# Editing a nanobody against a Shewanella DUF6916 protein

The target is a DUF6916 domain-containing protein from Shewanella.

Target sequence: MKLYTINNLIALLGEHITLTDSQGSRLQLVIHSVEQGVQRVPEWEAFALYLLGQENIRVPQGSYLFEHPALGAETLFISPKSQLEYEIVFNRRVD

Starting nanobody, numbered sequentially along the chain: QVQLVESGGGLVQAGGSLRLSCVVSGSYFDSFVMGWYRQAPGKQRELVAAITSDGTTNYVDSVKGRFTISKDNAKKTVYLQMNSLKPEDTADYFCNLKTRSEPYPKVWGQGTQVTVSS

Computed backbone of the complex, before any changes:
């Protein structure tokens, strides 16, 4: 989670990130956009990462292992927003 | 600053075809994804076709086999060829692109209206 910062994710826009499910199946998604939330407390970070999926594969809502060389390996909760678009929400204290 | 101008919409009979164009003005040399979205009345805008910088295309099920996204990098233009149109394709159509220099996806044109009559 430490490497999933807004600046790091913006630097990786357009790159692939690998999702692995509980059965070991792997899927590549595109790091598509980052949407910054309204920051109301200086020590809080709130933003969403949007991933572009593949047309023939649907990822159910849930937690999966995500891997990228610059971000490491993290278990993250992903939600489908449309057939091709997925959302990961980050809401954490930065201190 | 980027401007996006969609064109090519209109009224067409079911089963007909239209070709949409999206002309991009401004300096967007680092584009990595371009897409066509549509918005029917009372619904949210949805991505229906996308093309990445390497030419890979992705379509939603409802348009696959009927719509073809393409691009001409020299003209900074993205196209959507729409064949076998159905009344459910009736919507405002918008293009958008994603860049590393402007990472927030808030740049939208006015769109182009497609109406498919039965």
């Amino acid at each position: 989670m430490k490497l999933y910062t807004i600046n790091n994710l913006i630097a990786l826009l357009g790159e692939h990130i690998t999702l692995t499910d509980s059965q070991g199946s792997r899927l590549q998604l595109v790091i598509h956009s980052v949407e910054q939330g309204v920051q109301r407390v200086p020590e809080w970070e709130a933003f969403a990462l949007y991933l572009l999926g593949q047309e023939n594969i649907r990822v159910p809502q849930g937690s999966y292992l995500f891997e990228h060389p610059a971000l490491g390996a993290e278990t993250l909760f992903i939600s489908p927003k449309s057939q091709l678009e997925y959302e990961i929400v980050f809401n954490r204290r930065v201190d | 600053q980027v401007q996006l101008v969609e064109s090519g919409g209109g009224l067409v009979q079911a089963g007909g075809s239209l070709r949409l164009s999206c002309v991009v003005s401004g300096s967007y040399f680092d584009s990595f994804v371009m897409g066509w979205y549509r918005q029917a009345p009372g619904k949210q805008r949805e991505l229906v076709a996308a093309i990445t910088s390497d030419g890979t295309t992705n379509y939603v099920d409802s348009v696959k086999g009927r719509f073809t996204i393409s691009k001409d990098n020299a003209k900074k233009t993205v196209y959507l060829q729409m064949n076998s149109l159905k009344p459910e394709d009736t919507a405002d159509y918008f293009c958008n692109l994603k860049t590393r220099s402007e990472p927030y996806p808030k740049v939208w044109g006015q769109g182009t209206q497609v109406t498919v009559s039965s």

All structures and outcomes here are computed predictions, untested by experiment.

## Trial 1: F32P, T57I and N58D

The starting nanobody is the first template, the running best against which edits are judged. Its CDR1 residue Phe32 rests against target Leu13, Gly14 and His32. In CDR2, Thr57 grazes target Glu55, while Asn58 hydrogen-bonds to that residue's backbone and touches Leu84. Predicted affinity is lower with these edits. The variant cannot be placed reliably; one possible cause is repulsion between the new aspartate and Glu55.

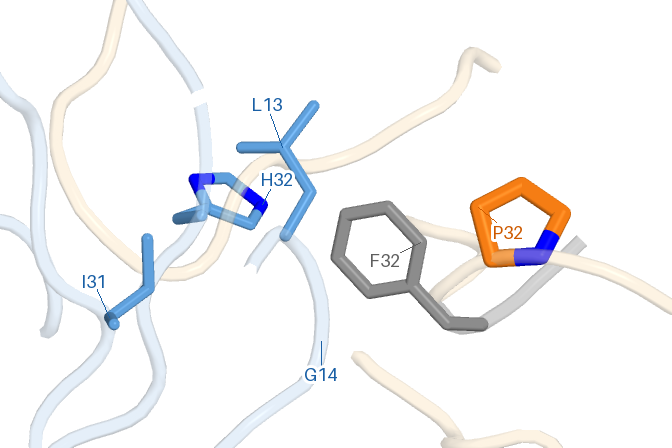
F32P on the template's pose near target Leu13, Gly14 and His32, with the old side chain gray, the new one orange and target residues blue. These views use one predicted model apiece and draw its polar contacts as dashes; the discussion ignores those that don't recur across predictions.

## Trial 2: N58A and P103W

Binder Asn58 gives up its amide, and Pro103, which meets target Ile10 from CDR3, becomes tryptophan. The result is a predicted loss, with no dependable binding orientation. Alanine has no side-chain donor for the Glu55 backbone, and tryptophan may crowd Ile10.

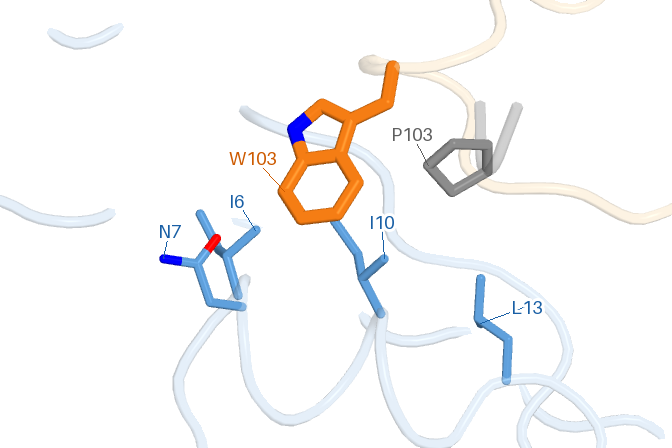
P103W on the template's pose, near target Ile6, Asn7, Ile10 and Leu13.

## Trial 3: F32A and Y59F

Alanine replaces the binder's Phe32 ring beside target Leu13. In CDR2, Tyr59, whose backbone hydrogen-bonds to target Glu55, loses its hydroxyl. The predicted effect is negative, and the complex is poorly defined. Since a backbone bond needs no hydroxyl, the missing ring is the likelier cause.

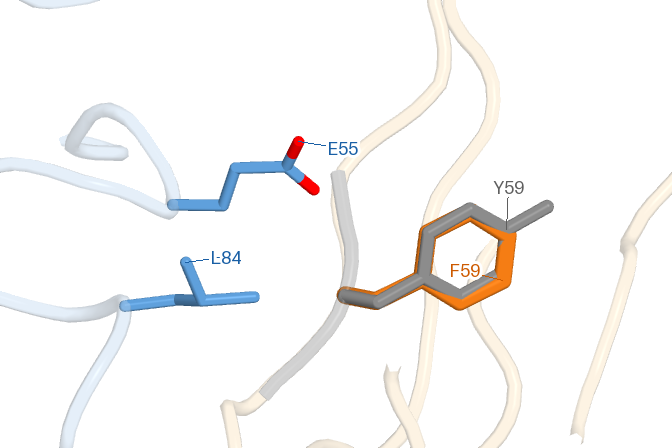
Y59F on the template's pose, near target Glu55 and Leu84.

## Trial 4: Y59K and T99W

Binder Tyr59 becomes lysine beside target Glu55, and CDR3's Thr99, which only brushes target Leu13, becomes tryptophan. Together they lower predicted affinity. No trustworthy structure emerges to show a new charge pair. Position 59 may need its ring to support the loop, or tryptophan may not fit.

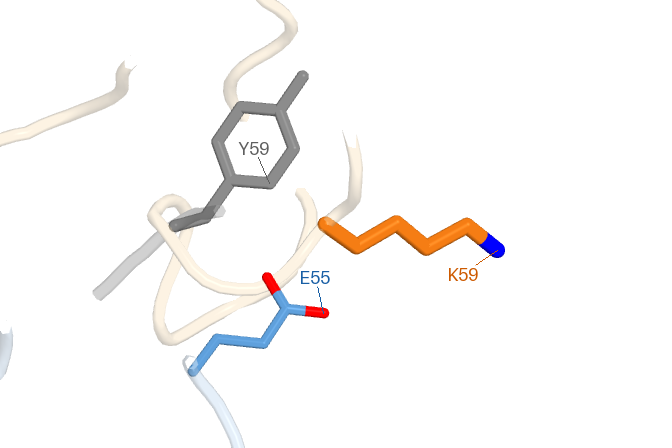
Y59K on the template's pose, near target Glu55.

## Trial 5: F32P and T99M

Both edited binder residues lie by target Leu13, Phe32 in firm contact and Thr99 in marginal contact. A predicted loss follows, leaving the binding geometry uncertain. Proline removes the aromatic ring and restricts the backbone, which could distort CDR1, though methionine may contribute too.

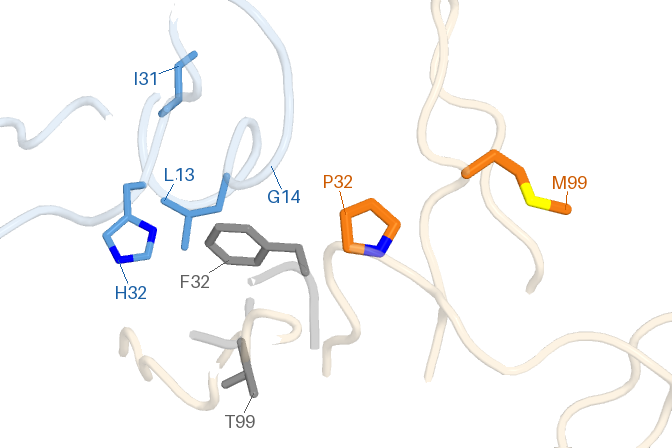
F32P and T99M, with target Leu13, Gly14, Ile31 and His32.

## Trial 6: K98Y and P103M

In CDR3, Lys98 lies against target His32 and Pro103 against target Ile10. Substituting tyrosine and methionine has a negative predicted effect. The new contacts cannot be established, but losing proline's rigidity may cost more than a longer nonpolar side chain can repay.

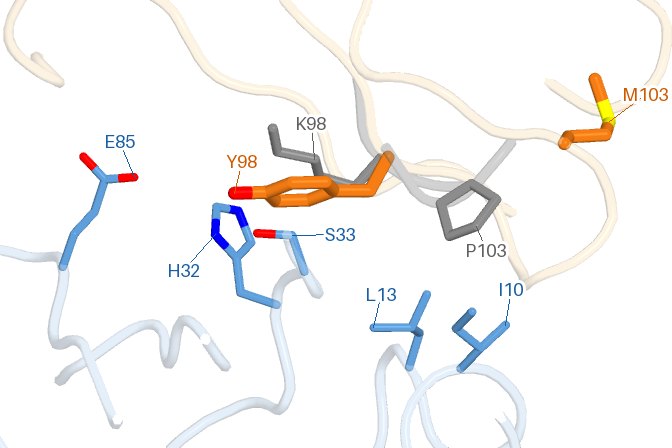
K98Y and P103M on the template's pose, near target Ile10, His32 and Ser33.

## Trial 7: Y59I and K106V

Branched nonpolar residues replace binder Tyr59, backbone-bonded to target Glu55, and CDR3's Lys106, which just reaches target Glu35. Predicted affinity falls, and the variant has no settled position. Valine removes a positive charge near a glutamate, while isoleucine may support CDR2 less well than a ring does.

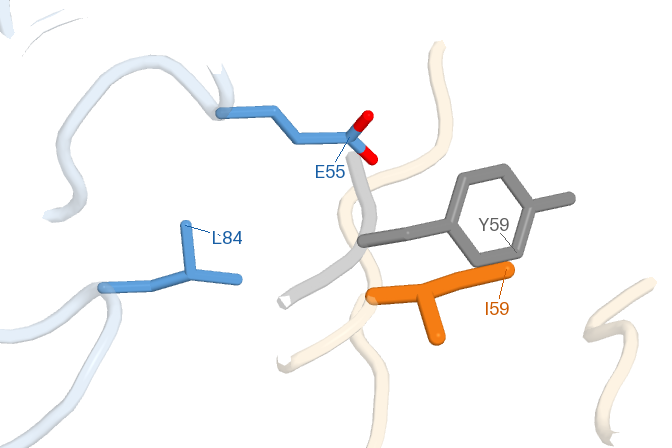
Y59I, with target Glu55 and Leu84.

## Trial 8: P103G, P105L and K106D

Two CDR3 prolines change, Pro103 against target Ile10 and Pro105 against target Glu35, and Lys106 reverses its charge at the fringe of Glu35. The combination is a predicted loss without a credible docked structure. A looser loop and two neighboring negative charges are both plausible explanations.

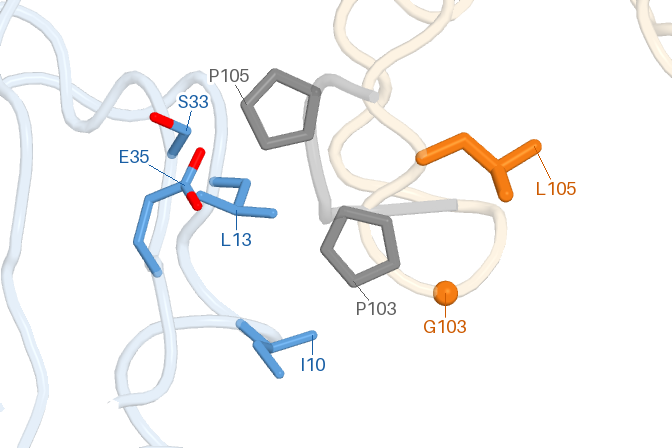
P103G and P105L on the template's pose, near target Ile10, Ser33 and Glu35.

## Trial 9: K98N, R100F and P105N

Binder Lys98 touches target His32, and Pro105 touches Glu35. Between them, Arg100 lies along target Leu13 and hydrogen-bonds to its backbone. Predicted affinity is lower after the three edits, and the interface is unresolved. CDR3 loses two positive charges, and phenylalanine's side chain cannot supply the hydrogen bond; either could matter.

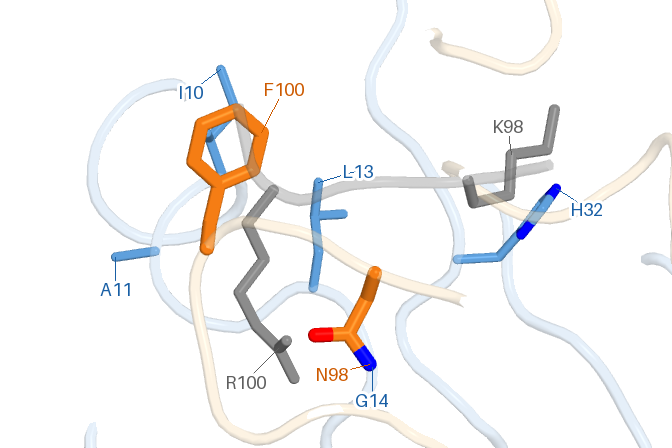
R100F and K98N, with target Ile10, Leu13 and His32.

## Trial 10: F32L, K98E and R100K

Binder Phe32 and Lys98 both contact target His32, while Arg100 bonds to the target's Leu13 backbone. The predicted effect of editing all three is negative, with no convincing placement. Charge reversal at 98 is the most drastic change and may suit this acidic target poorly, but it is not tested alone.

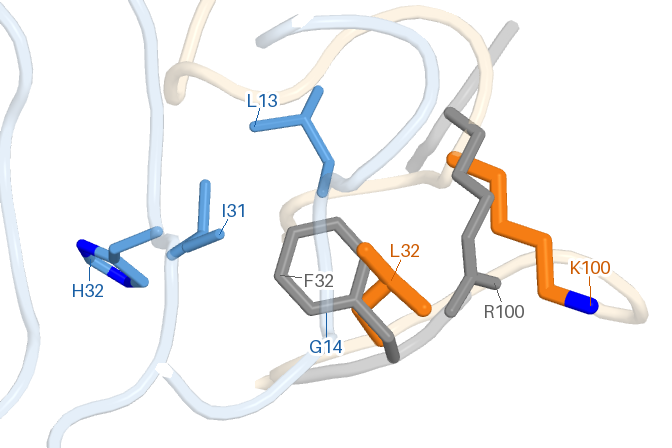
F32L and R100K on the template's pose, near target Leu13, Gly14 and His32.

## Trial 11: F32L and N58T

Leucine replaces the binder's Phe32 ring against target Leu13, Gly14 and His32, and threonine replaces the Asn58 amide bonded to target Glu55. These modest edits bring a predicted loss and an unreliable pose. Threonine may be too short to reach the target backbone, or leucine may fit less well than a flat ring.

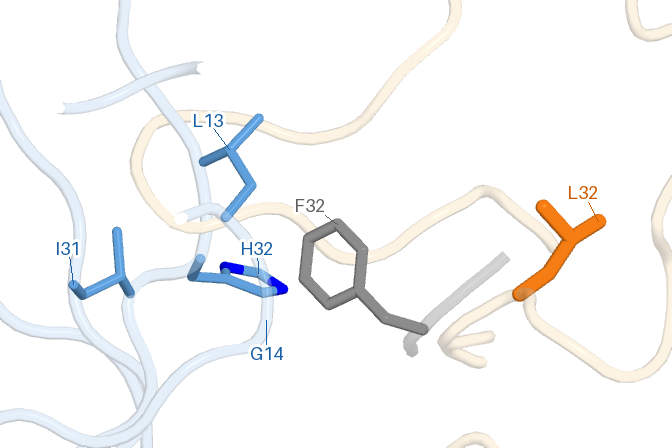
F32L on the template's pose, near target Leu13, Gly14 and His32.

## Trial 12: F32T and R100N

Binder Phe32 and Arg100, which both lean on target Leu13, become smaller polar residues. Predicted affinity drops. No clear pose is available to explain why, although both replacements offer less surface to the leucine, and asparagine may not reach its backbone.

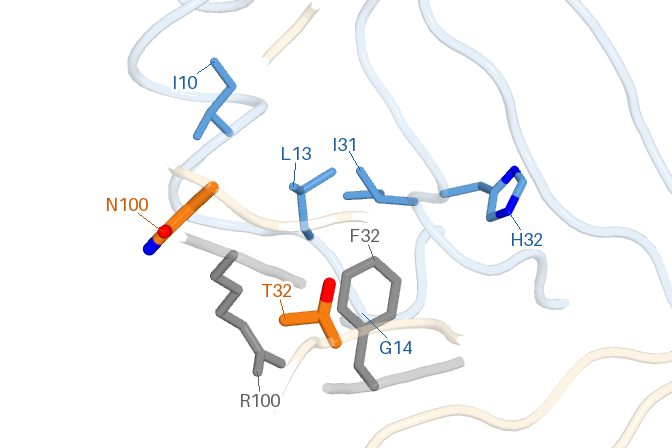
F32T and R100N, with target Ile10, Leu13 and His32.

## Trial 13: Y59F, R100K and P105A

The binder's Tyr59 bonds through its backbone to target Glu55, Arg100 bonds to the Leu13 backbone, and Pro105 rests on Glu35. Editing them yields a predicted gain, and this variant becomes the template.

Phe59 keeps the backbone bond, and Lys100 keeps both the bond and the packing at Leu13. Ala105 makes no persistent contact, and binder Tyr104 leaves target Val34. These contacts do not explain the gain. Still, Y59F and R100K are evidently tolerable here, which casts suspicion on their companion edits in trials 3 and 10.

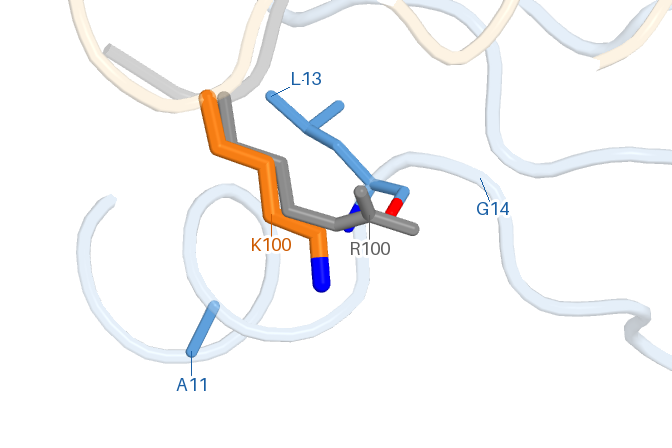
R100K, with target Ala11, Leu13 and Gly14.

## Trial 14: S31K and T52V

CDR1's Ser31 has no lasting contact with the target, and CDR2's Thr52 barely reaches target Leu52. With lysine and valine in their places, predicted affinity is much higher, and both edits join the template.

Lys31 packs against target Glu15 and forms a salt bridge with it. Val52, which has a methyl group where threonine has a hydroxyl, settles against target Gly14 and Val30. A complementary charge and a better nonpolar fit probably both help, though their shares cannot be separated.

The surrounding interface also shifts. Binder Asp54 gains a hydrogen bond to target His16, Asn58 now bonds to the Gly53 backbone, and Lys100 touches Ala11. Binder Phe32 loses its contacts with Leu13, Gly14 and His32, so that packing appears dispensable in this arrangement.

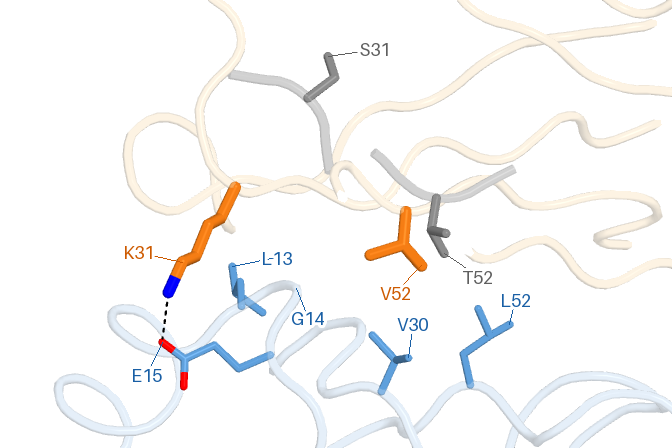
T52V and S31K, with target Gly14, Glu15, Val30 and Leu52.

## Trial 15: K31V and G55D

Valine replaces binder Lys31, the partner of target Glu15, and aspartate replaces CDR2's Gly55, which has no regular target contact. The predicted loss is large, and the pose becomes uncertain. Valine cannot form the salt bridge, while aspartate may strain a turn that relies on glycine's flexibility.

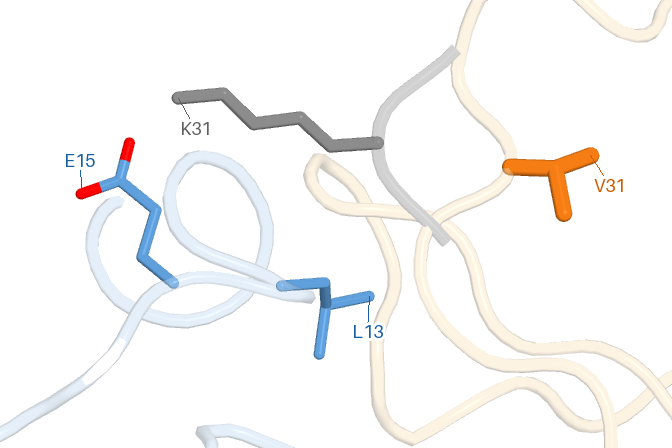
K31V on the template's pose, near target Leu13 and Glu15.

## Trial 16: K31V and N58Q

Valine again replaces the Lys31 paired with target Glu15. Binder Asn58, bonded to the target's Gly53 backbone and touching Glu55 and Leu84, lengthens to glutamine. The predicted effect is negative, so the template stays.

The nanobody docks differently. Val31 makes no sustained contact, while Gln58 lies against target Ile10, Leu13, Ser33 and Val34 and bonds to the Val34 backbone. With trial 15, this suggests that Lys31 helps hold the template's orientation, although K31V is never tested alone.

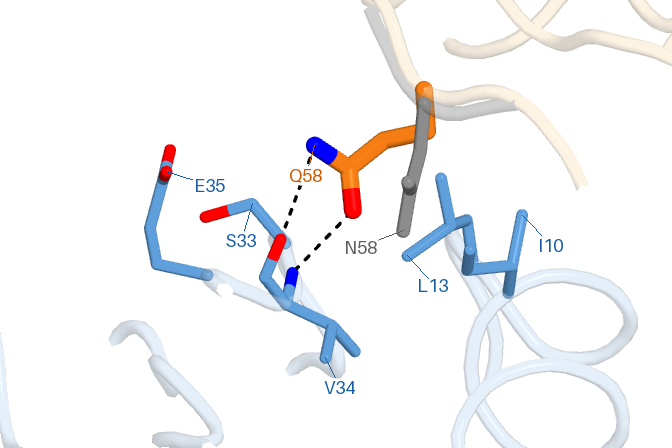
N58Q, with the old binder laid onto the new pose near target Ile10, Leu13, Ser33 and Val34.

## Trial 17: N58R and Y104G

Binder Asn58, still bonded to the target's Gly53 backbone, becomes arginine. CDR3's Tyr104, which in this template rests on target Ile10, becomes glycine. Predicted affinity rises, and both edits are carried forward.

Arg58 keeps the Gly53 bond and packs against target Gln54 and Leu84, while Gly104 only skims Val34 and Glu35. Binder Lys31 packs less against Glu15 but retains the salt bridge and adds a bond to the Ala11 backbone. Phe59 regains its backbone bond to Glu55. Framework Lys64 trades a bond to target Asn56 for packing on Glu55, and Lys100 leaves Ala11. Arginine's reach and charge plausibly suit this acidic region, though removing the tyrosine may also let CDR3 settle.

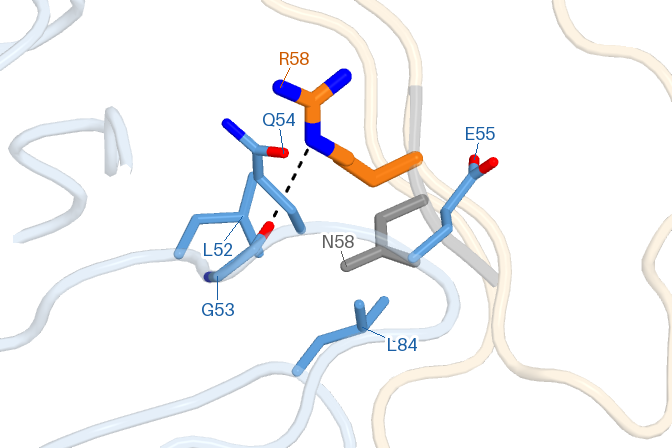
N58R, with target Gly53, Gln54, Glu55 and Leu84.

## Trial 18: V52R, R58G and F59M

All three edits fall in CDR2, where Val52 sits on target Gly14 and Val30, Arg58 engages Gly53, Gln54 and Leu84, and Phe59 bonds to Glu55 through its backbone. Predicted affinity is much lower, and the edits are discarded. No reliable complex is obtained. Arginine probably fits poorly in valine's nonpolar site, and glycine removes the side chain at 58 altogether.

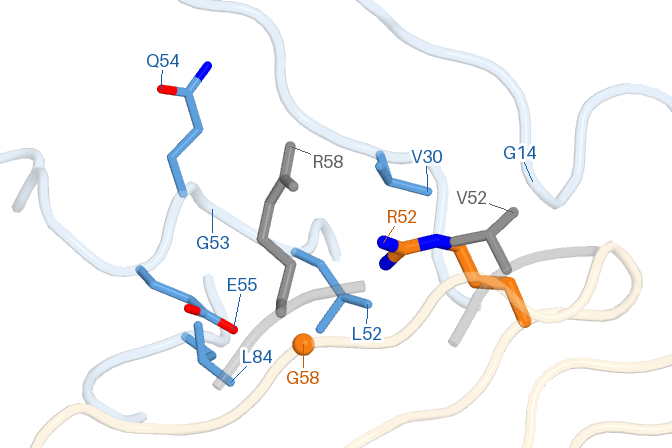
V52R and R58G, with target Gly14, Val30, Gly53, Gln54 and Leu84.

## The final design

The best design comes from trial 17 and carries S31K, T52V, N58R, Y59F, R100K, Y104G and P105A. Its predicted affinity is much higher than the starting nanobody's, and its interface is modelled with confidence.

Final sequence: QVQLVESGGGLVQAGGSLRLSCVVSGSYFDKFVMGWYRQAPGKQRELVAAIVSDGTTRFVDSVKGRFTISKDNAKKTVYLQMNSLKPEDTADYFCNLKTKSEPGAKVWGQGTQVTVSS

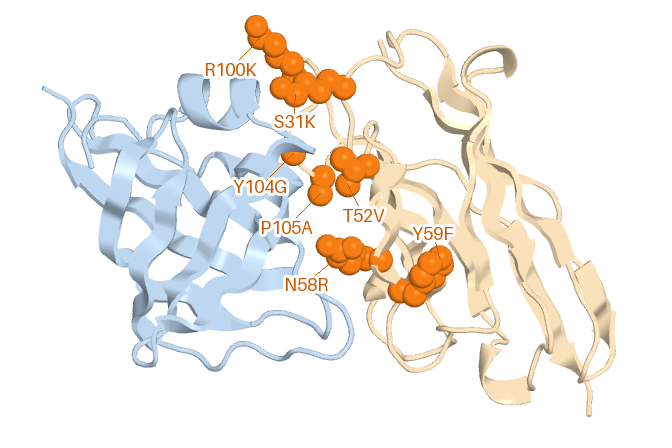
The final complex, with the target pale blue, the binder pale orange and side chains that differ from the start as orange spheres.

## What this target wants from a binder

The predictions favor positive side chains facing the target's acidic patches: binder Lys31 at Glu15, Lys64 at Glu55, and Arg58 bonding to the nearby Gly53 backbone. They also favor a compact nonpolar residue at binder position 52, against target Gly14 and Val30. Because edits come in groups, these preferences remain inferences.

In CDR3, the modelled interface uses Lys98 against target Ser33, Lys100 against Ile10, and Pro103, which touches Ile10 and makes a backbone hydrogen bond with Val34. Binder Tyr104 and Pro105 appear replaceable by small residues. Support comes from positions never edited: binder Val33 on target His32, Asp54 and Thr56 at His16, and framework Leu47, Val60 and Asp61 along Gln83, Leu84 and Glu85.

The predictions argue against removing the charge at binder position 31, placing a large charged residue at 52, or putting short side chains at 58. Every variant that adds an acidic residue, replaces Phe32, Lys98 or Pro103, enlarges Thr99 or loses the ring at 59 also shows a predicted loss, though always alongside other edits.